# Tuning an antibody Fv against a Paenibacillus TlpA family protein

The surface covered by this antibody combined a largely hydrophobic patch, built from strands and a short helix, with a more polar stretch where a loop runs into another helix. The target was a TlpA disulfide reductase family protein from Paenibacillus.

Target sequence: MQEGDKQYGVDGAREKPVILNFWASWCDPCQQEAPELNKLAMKYSKVLDVYGINVTSQDYKPNAERFVKKYMLTFPVLYDLKGQIFDKYNGAVFPTNVLIDKNGIISEIILGVLSAEELEKKIIALTGS

Starting Fv: VH: EVQLVESGGGLVKPGGSLKLSCAASGFTFSDYDMSWVRQSPEKRLEWVAEVEPVFGVSYYPDTLTGRFTISRDNAKNTLYLEMTSLRSEDTAMYYCASLTSSTAYWGQGTLVTVSA VL: DIVMTQSPSSLAVSVGEKVTMSCRSSQSLTYGDDDYGLLAWFQQKPGQSPKMLIYWASTRYSGVPDRFTGSGSGTDFTLTISSVQAEDLAVYYCKQDLNEYTFGGGTKLEIK

The predicted pose of the binder on its target:
Amino acid sequence: MQEGDKQYGVDGAREKPVILNFWASWCDPCQQEAPELNKLAMKYSKVLDVYGINVTSQDYKPNAERFVKKYMLTFPVLYDLKGQIFDKYNGAVFPTNVLIDKNGIISEIILGVLSAEELEKKIIALTGS
Amino acid sequence: EVQLVESGGGLVKPGGSLKLSCAASGFTFSDYDMSWVRQSPEKRLEWVAEVEPVFGVSYYPDTLTGRFTISRDNAKNTLYLEMTSLRSEDTAMYYCASLTSSTAYWGQGTLVTVSA
Amino acid sequence: DIVMTQSPSSLAVSVGEKVTMSCRSSQSLTYGDDDYGLLAWFQQKPGQSPKMLIYWASTRYSGVPDRFTGSGSGTDFTLTISSVQAEDLAVYYCKQDLNEYTFGGGTKLEIK
Repeated sequence: MQEGDKQYGVDGAREKPVILNFWASWCDPCQQEAPELNKLAMKYSKVLDVYGINVTSQDYKPNAERFVKKYMLTFPVLYDLKGQIFDKYNGAVFPTNVLIDKNGIISEIILGVLSAEELEKKIIALTGS
Repeated sequence: EVQLVESGGGLVKPGGSLKLSCAASGFTFSDYDMSWVRQSPEKRLEWVAEVEPVFGVSYYPDTLTGRFTISRDNAKNTLYLEMTSLRSEDTAMYYCASLTSSTAYWGQGTLVTVSA
Repeated sequence: DIVMTQSPSSLAVSVGEKVTMSCRSSQSLTYGDDDYGLLAWFQQKPGQSPKMLIYWASTRYSGVPDRFTGSGSGTDFTLTISSVQAEDLAVYYCKQDLNEYTFGGGTKLEIK
């Protein structure tokens, strides 16, 4: 049965909603977002999974590794070496945050950075916290 | 207490196929990239395949593209390597591994021998 | 395709001697002002799987004794064992982490 007007982001049902954070090390808004996303990922870790996805095809891996170390990121980081994951989400800008509910359905795609307060509101709505 | 346990190796004739399995425990399998690395009889180490944990996107060296397929089942904490069109040069110890720039987990390996 | 070249291919030393072995990459594994590289050293004892000794060119992995020191930058890296012990008999491999992992050919350390 198709949900008709829903777009699935990951492989079906999950125990927690997911945020996929697409970033590049040279991206100034990504640098602004990183500390706040890291704090929120820790704060909501029991109810939310965050994956940082470095779009390595548009970056330089040593700089991306430096970024992860500089901001002490605590959530898993994936290196999209050929850009295949970013392309799957029709990615065009950094940062891009894809919010996916526990049923694997994309709830929202956020282009660009939000304030910490707005991002937290989105997380609360996504997780039902 | 990280454990990676490979199975499925054995003797196969040239042109044959094998599917290797790796059972993982002691860590959150669904958070880690997983790889196969092989070691020839001459002790050379060669990365063979990698699969990322979220979307199942796989990566291979150019020389092996089309013959080997890596896959994973996060619900079963299991990594697979399907090998086809096997050649004598594929004779090696095949290790299940999770490798980053700062961490390494290795299994004990499973031996694949390709011989007439 | 980043080629990793190790030298020497083998060496034999007595317990207590200092050992130095080399790893060279076909392109730089470091960038900008930061001087750590995306290079790791592994030890493989007979009959065992490889184990990480050093990562980011010079950082010791958990539990690795102080006698193991990694150094170098750019394209040239060195593993030093300050006072070899009998249990250090192994093949030592370097691995680059910049692009699609490649390993060096290994340096076999034998104890006289």

Residues are numbered sequentially along each chain, without an antibody numbering scheme. The structures and the direction of every change in binding came from computation, and none was checked by experiment.

In the starting model, heavy-chain CDR-H2 lay over target Leu20, Tyr51, Leu78 and Ile85, while the light chain met the stretch from target Tyr60 to Arg66. Each round was built on, and compared with, the best design so far, called the template.

## Round 1

Heavy-chain Phe55Tyr with light-chain Asp97Asn was predicted to be damaging, and neither was kept. Heavy-chain Phe55, in CDR-H2, had nestled among target Leu20, Ile53, Ile85, Lys88 and Tyr89, while light-chain Asp97, in CDR-L3, had a backbone hydrogen bond with target Lys61. The variant gave no reliable pose, so the cause can only be inferred, but burying a hydroxyl in mostly nonpolar surroundings is often costly.

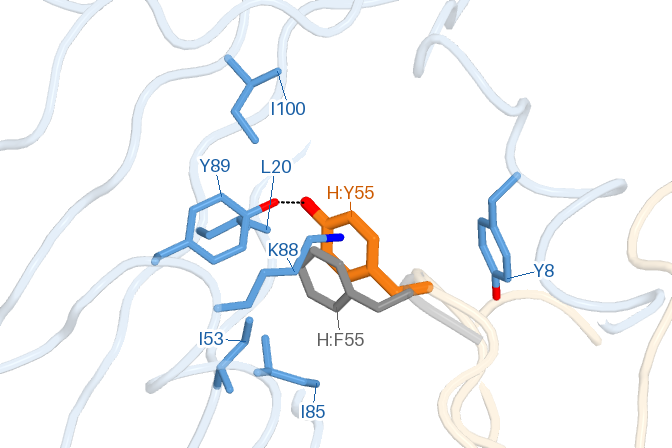
Heavy-chain Phe55Tyr, with the old side chain in gray, the new one in orange and target residues including Leu20, Ile85 and Tyr89 in blue. Here and below, any dashes link polar atoms that lie close in one sampled model; the text goes by what most predictions agree on, which may be fewer bonds.

## Round 2

For heavy-chain Asp31Ser with light-chain Leu98Tyr, the predicted effect was negative, and the template stood. In CDR-H1, Asp31 had hydrogen-bonded to target Tyr51 and rested against target Pro76; in CDR-L3, Leu98 had touched target Pro62. The shorter serine may have fallen short of its partner, but the variant could not be placed with confidence, and the two effects could not be separated.

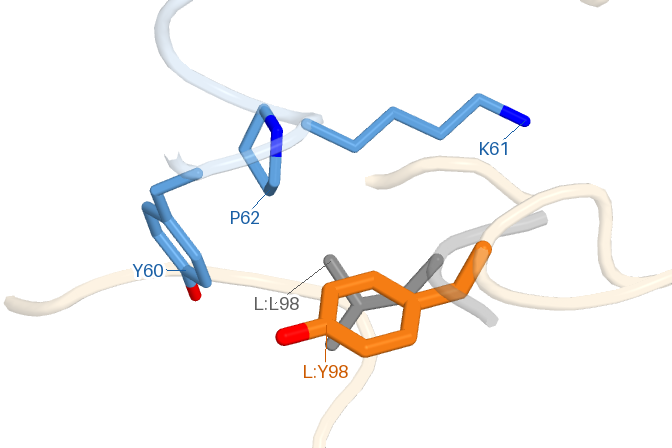
Light-chain Leu98Tyr beside target Tyr60, Lys61 and Pro62.

## Round 3

Heavy-chain Pro53Tyr plus light-chain Tyr31Leu was expected to hurt, so both were dropped. The CDR-H2 proline had leaned on target Leu78, and the CDR-L1 tyrosine on target Tyr60 and Asn63. No dependable complex emerged. Because proline restricts the backbone, replacing it with a bulky ring may have reshaped the loop covering the hydrophobic patch, though the leucine could also have contributed.

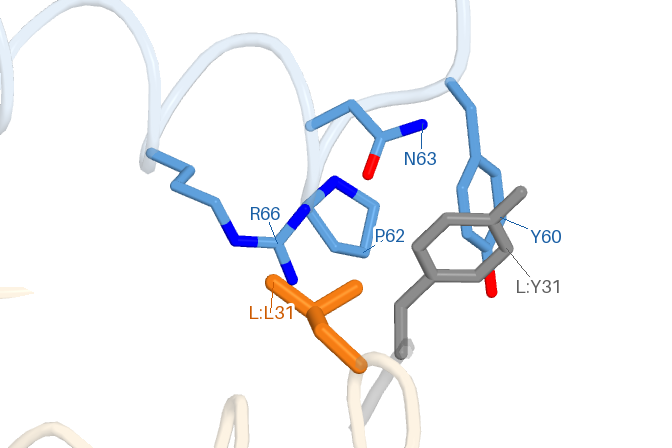
Light-chain Tyr31Leu, overlaid on the template's pose, near target Tyr60, Pro62, Asn63 and Arg66.

## Round 4

Light-chain Gly32Trp/Asp34Gln, both in CDR-L1, had a negative predicted effect and was discarded. Light-chain Gly32 had no stable target contact, but Asp34 on the same loop had lain against target Arg66 and formed a salt bridge with it. Glutamine can hydrogen-bond but carries no charge. Loss of that pairing was a plausible cause, as was crowding by tryptophan, although the new contacts remained uncertain.

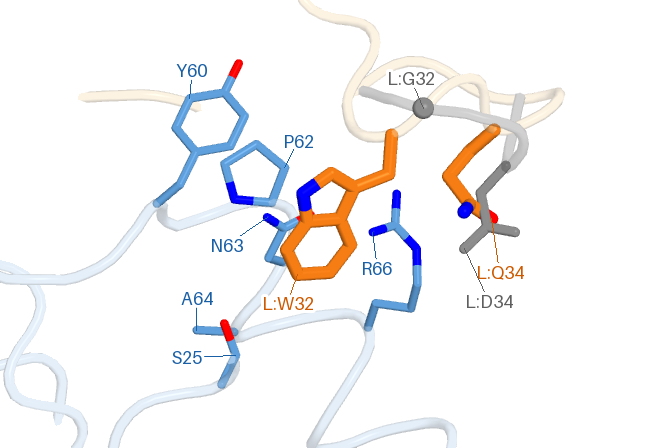
Light-chain Gly32Trp/Asp34Gln, superimposed on the template's pose, with target residues including Tyr60, Asn63 and Arg66.

## Round 5

At the same positions, light-chain Gly32Asp/Asp34Leu was predicted to be damaging, leaving the template unchanged. Leucine cannot form a salt bridge with target Arg66, and an aspartate two residues earlier apparently did not compensate. With round 4, this hinted that the acid was useful where it stood, but both variants also lost the glycine and neither yielded a trustworthy pose.

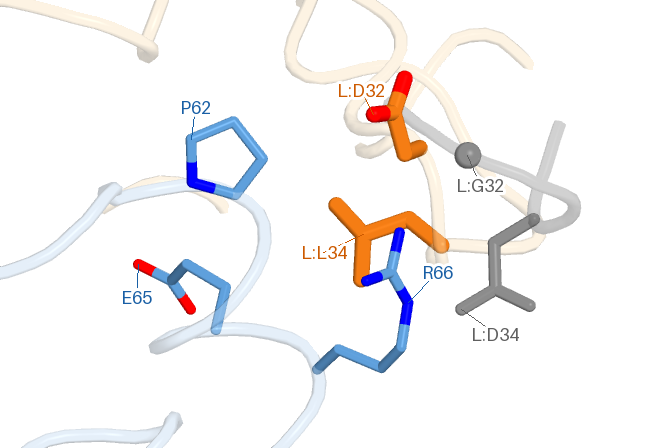
Light-chain Gly32Asp/Asp34Leu, laid onto the template's pose, beside target Pro62, Glu65 and Arg66.

## Round 6

Heavy-chain Val54Ile with light-chain Leu98Tyr was predicted to be advantageous, and this design became the template. In CDR-H2, valine had touched target Tyr51 and Leu78; isoleucine, one carbon larger, kept Tyr51 and exchanged Leu78 for Val10 and Leu20. In CDR-L3, leucine had reached only target Pro62, whereas tyrosine spread across Tyr60, Lys61 and Pro62.

Elsewhere, heavy-chain Phe55 gained contact with target Gly9 and light-chain Trp56 with target Lys69, while heavy-chain Asp31 came near the like charge of target Asp49. Broader packing probably outweighed that repulsion. Leu98Tyr had also appeared in round 2, showing that a losing pair need not condemn both members.

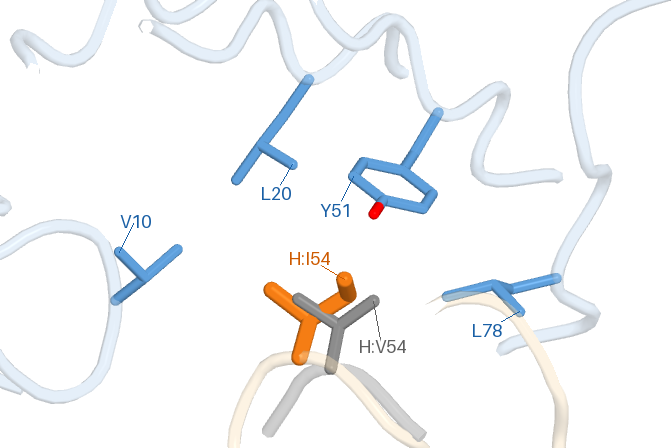
Heavy-chain Val54Ile among target Val10, Leu20, Tyr51 and Leu78.

## Round 7

Combining heavy-chain Ala104Ser with light-chain Tyr31Lys/Gly32Asp was expected to hurt, and the set was not adopted. Neither the CDR-H3 alanine nor the CDR-L1 glycine had consistently touched the target, while light-chain Tyr31 had rested on target Tyr60. With no convincing model of the variant complex, the contacts did not explain the result.

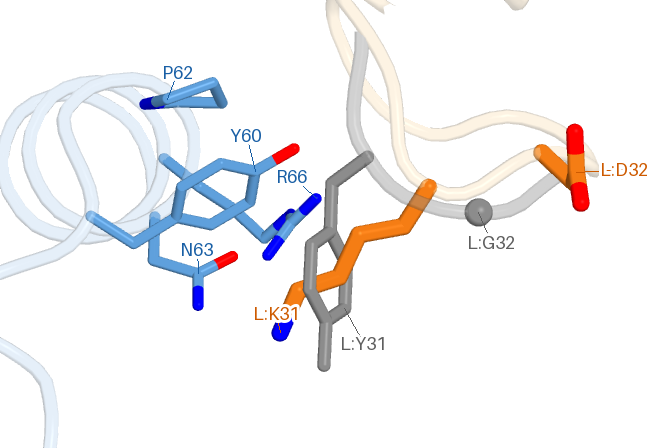
Light-chain Tyr31Lys/Gly32Asp near target Tyr60, Pro62, Asn63 and Arg66.

## Round 8

Heavy-chain Asp33Glu/Tyr59Phe was predicted to be strongly damaging, so the round 6 template remained. Asp33, in CDR-H1, had only grazed target Leu78, and Tyr59, in CDR-H2, had brushed target Asp80, Gln84 and Ile85. One substitution added a methylene and the other removed a hydroxyl. Such faint contacts did not account for so large a loss, and the variant's binding position was unresolved.

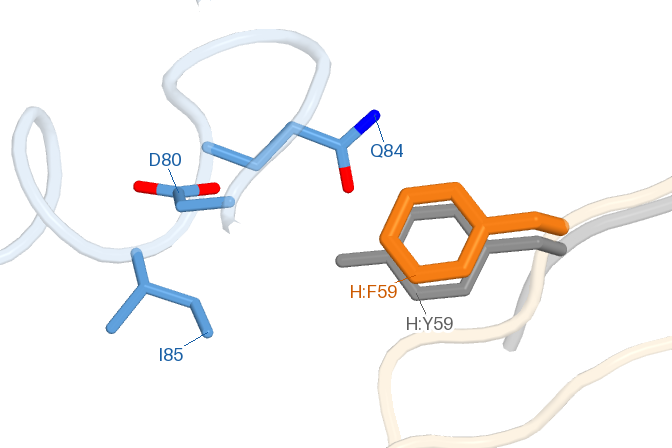
Heavy-chain Tyr59Phe beside target Asp80, Gln84 and Ile85.

## Round 9

The predicted effect of heavy-chain Tyr59Phe with light-chain Gly32Asp/Asp35Glu was strongly negative, and nothing was carried forward. The tyrosine had made only marginal contact, and neither CDR-L1 residue had a lasting target partner. No reliable pose was found. Every variant replacing light-chain Gly32 had lost ground, which could mean the loop needed glycine's flexibility, although that position was never changed alone.

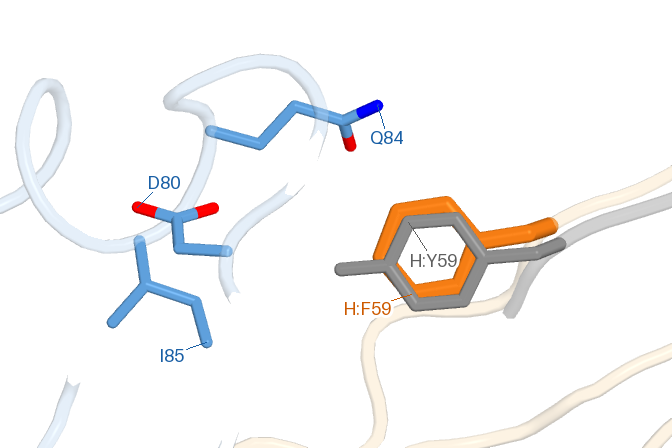
Heavy-chain Tyr59Phe, shown with target Asp80, Gln84 and Ile85.

## Round 10

Heavy-chain Phe55Tyr together with light-chain Leu38Ile/Glu100Tyr was expected to hurt badly and was rejected. In the template, heavy-chain Phe55 met target Gly9, Leu20, Ile85 and Tyr89. Light-chain Leu38, in CDR-L1, lay against target Lys61, Pro62 and Glu65, and light-chain Glu100, in CDR-L3, formed a salt bridge with target Lys82. The new arrangement was uncertain, but a hydroxyl in the hydrophobic patch and a lost charge pair were both reasonable suspects.

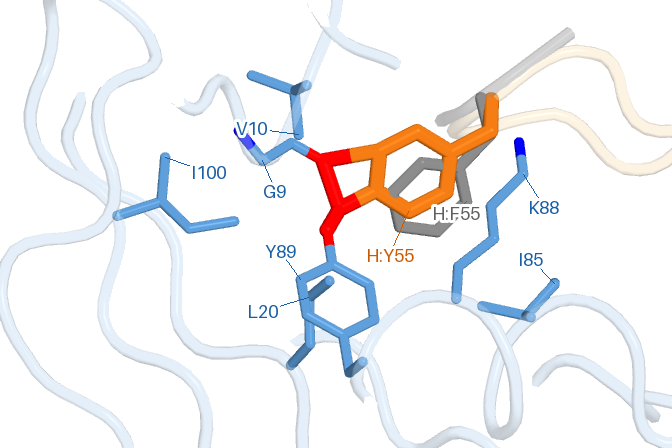
Heavy-chain Phe55Tyr among target residues including Gly9, Leu20, Ile85 and Tyr89.

## Round 11

Heavy-chain Tyr59Trp with light-chain Tyr31Trp/Asp97Ser was predicted to be highly damaging, and the template held. Larger rings replaced the tyrosines beside target Gln84 and Tyr60, respectively, and serine replaced the residue hydrogen-bonded to target Lys61. The tryptophans may have been too bulky, or CDR-L3 may have moved; without a credible pose, neither idea could be checked.

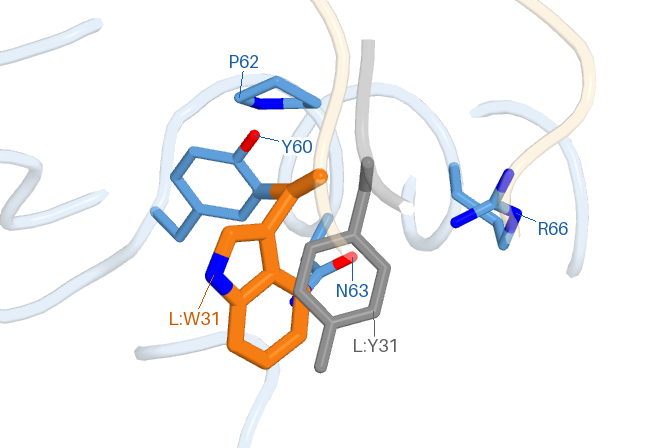
Light-chain Tyr31Trp near target Tyr60, Pro62, Asn63 and Arg66.

## Round 12

Pairing heavy-chain Tyr59Phe with light-chain Glu100Thr had a large negative predicted effect, so neither was retained. The tyrosine had been at the edge of contact, whereas the glutamate had paired with target Lys82. As in round 10, a neutral replacement for that acid accompanied a steep loss and an undetermined pose, suggesting that the salt bridge mattered.

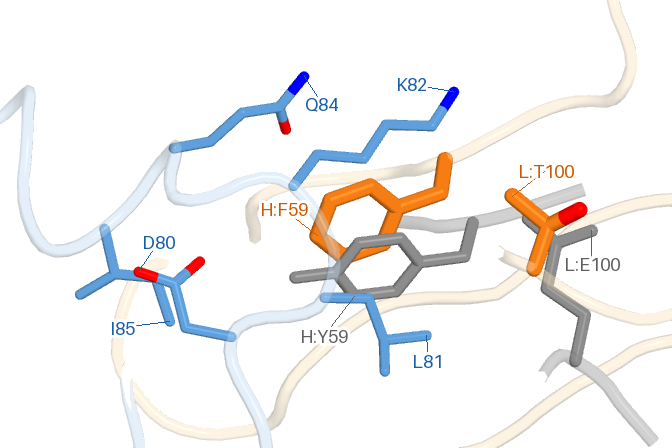
Heavy-chain Tyr59Phe and light-chain Glu100Thr with target Asp80, Leu81, Lys82, Gln84 and Ile85.

## Round 13

Heavy-chain Ile54Thr plus light-chain Tyr31Met was expected to hurt severely and was set aside. The isoleucine had sat against target Val10, Leu20 and Tyr51, and the tyrosine against target Tyr60. Threonine is branched like isoleucine but smaller and polar, so it probably suited that greasy site poorly. The variant could not be positioned reliably, and methionine's share was unknown.

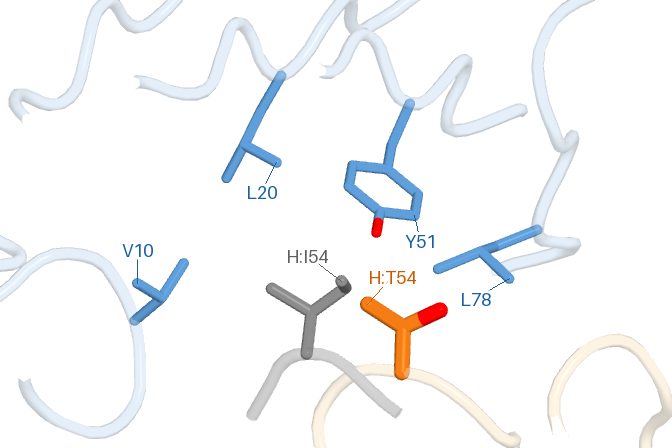
Heavy-chain Ile54Thr among target Val10, Leu20, Tyr51 and Leu78.

## Round 14

Heavy-chain Tyr59Phe with light-chain Leu38Ser was predicted to be strongly advantageous, and both entered the template. Where the tyrosine had only skimmed the surface, phenylalanine settled against target Asp80, Leu81, Lys82 and Gln84. The small serine kept target Pro62 but gave up leucine's contacts with target Lys61 and Glu65.

The Fv also shifted on the target. Heavy-chain Glu50, Ile54 and Phe55 picked up target Leu81, Pro76 and Tyr51, respectively. Heavy-chain Asp31 moved away from the like charge of target Asp49, also losing its hydrogen bond to Tyr51 and its contact with Pro76.

Tyr59Phe had been part of three large losses, so it could not simply take the credit. One reading is that trimming the light-chain side chain let the Fv reseat in a way that suited phenylalanine, but the serine was never tried alone.

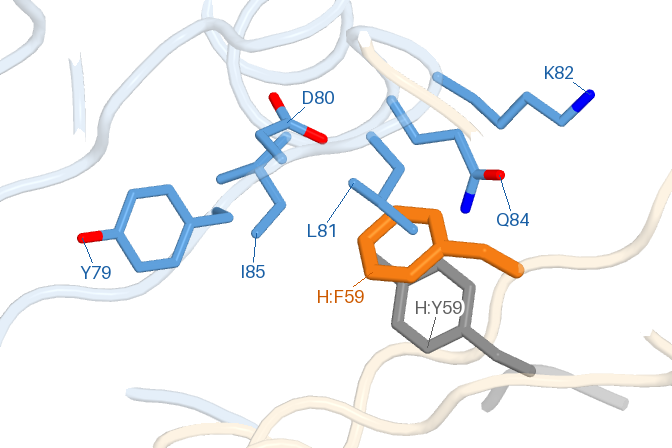
Heavy-chain Tyr59Phe with target Tyr79, Asp80, Leu81, Lys82, Gln84 and Ile85.

## Round 15

For heavy-chain Asp31Asn/Asp33Glu with light-chain Tyr31Lys, the predicted effect was positive, and all three were carried forward. Heavy-chain Asp33 had scarcely reached target Tyr79; the longer glutamate lay against it and hydrogen-bonded to its backbone. Heavy-chain position 31 had no persistent contact before or after, and the light-chain lysine rested on target Tyr60 as the tyrosine had, presumably through its aliphatic stem.

The added hydrogen bond was the most visible gain, although no substitution was isolated. The lysine and glutamate had appeared in the losses of rounds 7 and 8, so their value may have depended on the shifted pose or on the accompanying substitutions.

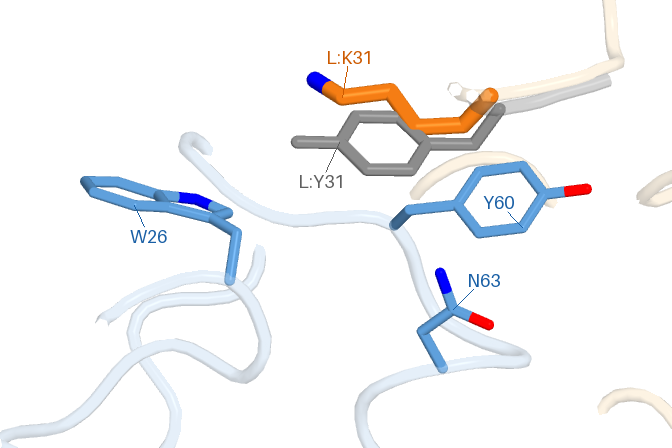
Light-chain Tyr31Lys near target Trp26, Tyr60 and Asn63.

## Round 16

Heavy-chain Ser101Gly with light-chain Leu29Asp was predicted to be very damaging, and the template was kept. Ser101, in CDR-H3, had touched target Pro62 and held target Glu65 through backbone and side-chain hydrogen bonds. Leu29, in CDR-L1, had a backbone hydrogen bond with target Tyr60. Glycine removed a hydroxyl and may have loosened its loop, while a charge in place of leucine may have disturbed CDR-L1. No firm pose was available to distinguish these possibilities.

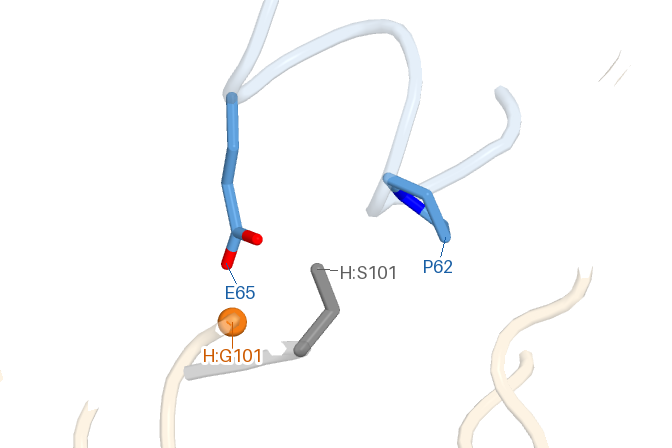
Heavy-chain Ser101Gly, overlaid on the template's pose, beside target Pro62 and Glu65.

## The final design and what the target wants

The round 15 design was the best overall, with predicted binding far better than at the start. It carried heavy-chain Asp31Asn/Asp33Glu/Val54Ile/Tyr59Phe and light-chain Tyr31Lys/Leu38Ser/Leu98Tyr, and its interface was modelled with confidence.

Final Fv: VH: EVQLVESGGGLVKPGGSLKLSCAASGFTFSNYEMSWVRQSPEKRLEWVAEVEPIFGVSFYPDTLTGRFTISRDNAKNTLYLEMTSLRSEDTAMYYCASLTSSTAYWGQGTLVTVSA VL: DIVMTQSPSSLAVSVGEKVTMSCRSSQSLTKGDDDYGSLAWFQQKPGQSPKMLIYWASTRYSGVPDRFTGSGSGTDFTLTISSVQAEDLAVYYCKQDYNEYTFGGGTKLEIK

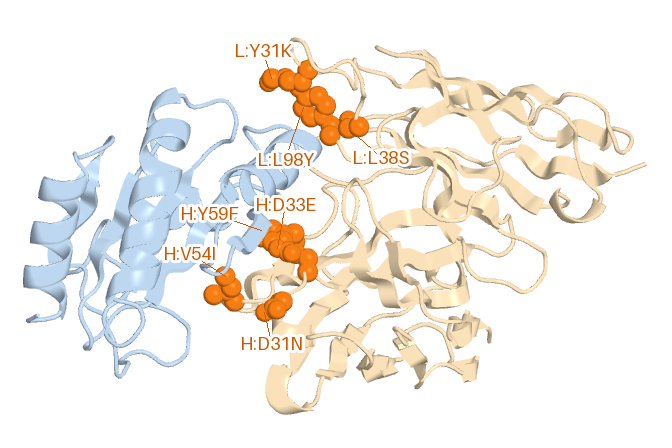
The whole final complex, with the target in pale blue, the binder in pale orange and side chains that differ from the start as orange spheres.

On the heavy chain, the predictions favored nonpolar side chains at three CDR-H2 positions: Ile54 against target Tyr51 and Pro76 through Leu78, Phe55 against target Tyr8, Leu20, Tyr51 and Leu78, and Phe59 along target Asp80 through Lys82 and Gln84. Polar anchors complemented them, with heavy-chain Glu33 long enough to reach the backbone of target Tyr79 and heavy-chain Ser101 bonded to target Glu65.

On the light chain, they favored an aromatic residue at 98 and a small one at 38 against target Tyr60 through Pro62, with acids at 34 and 100 to meet target Arg66 and Lys82.

Since substitutions always came in groups, these preferences are best read as a set. The predictions argued against neutralizing either of those light-chain acids, adding a hydroxyl at heavy-chain 54 or 55, and, more tentatively, replacing likely loop-shaping residues such as heavy-chain Pro53 and light-chain Gly32.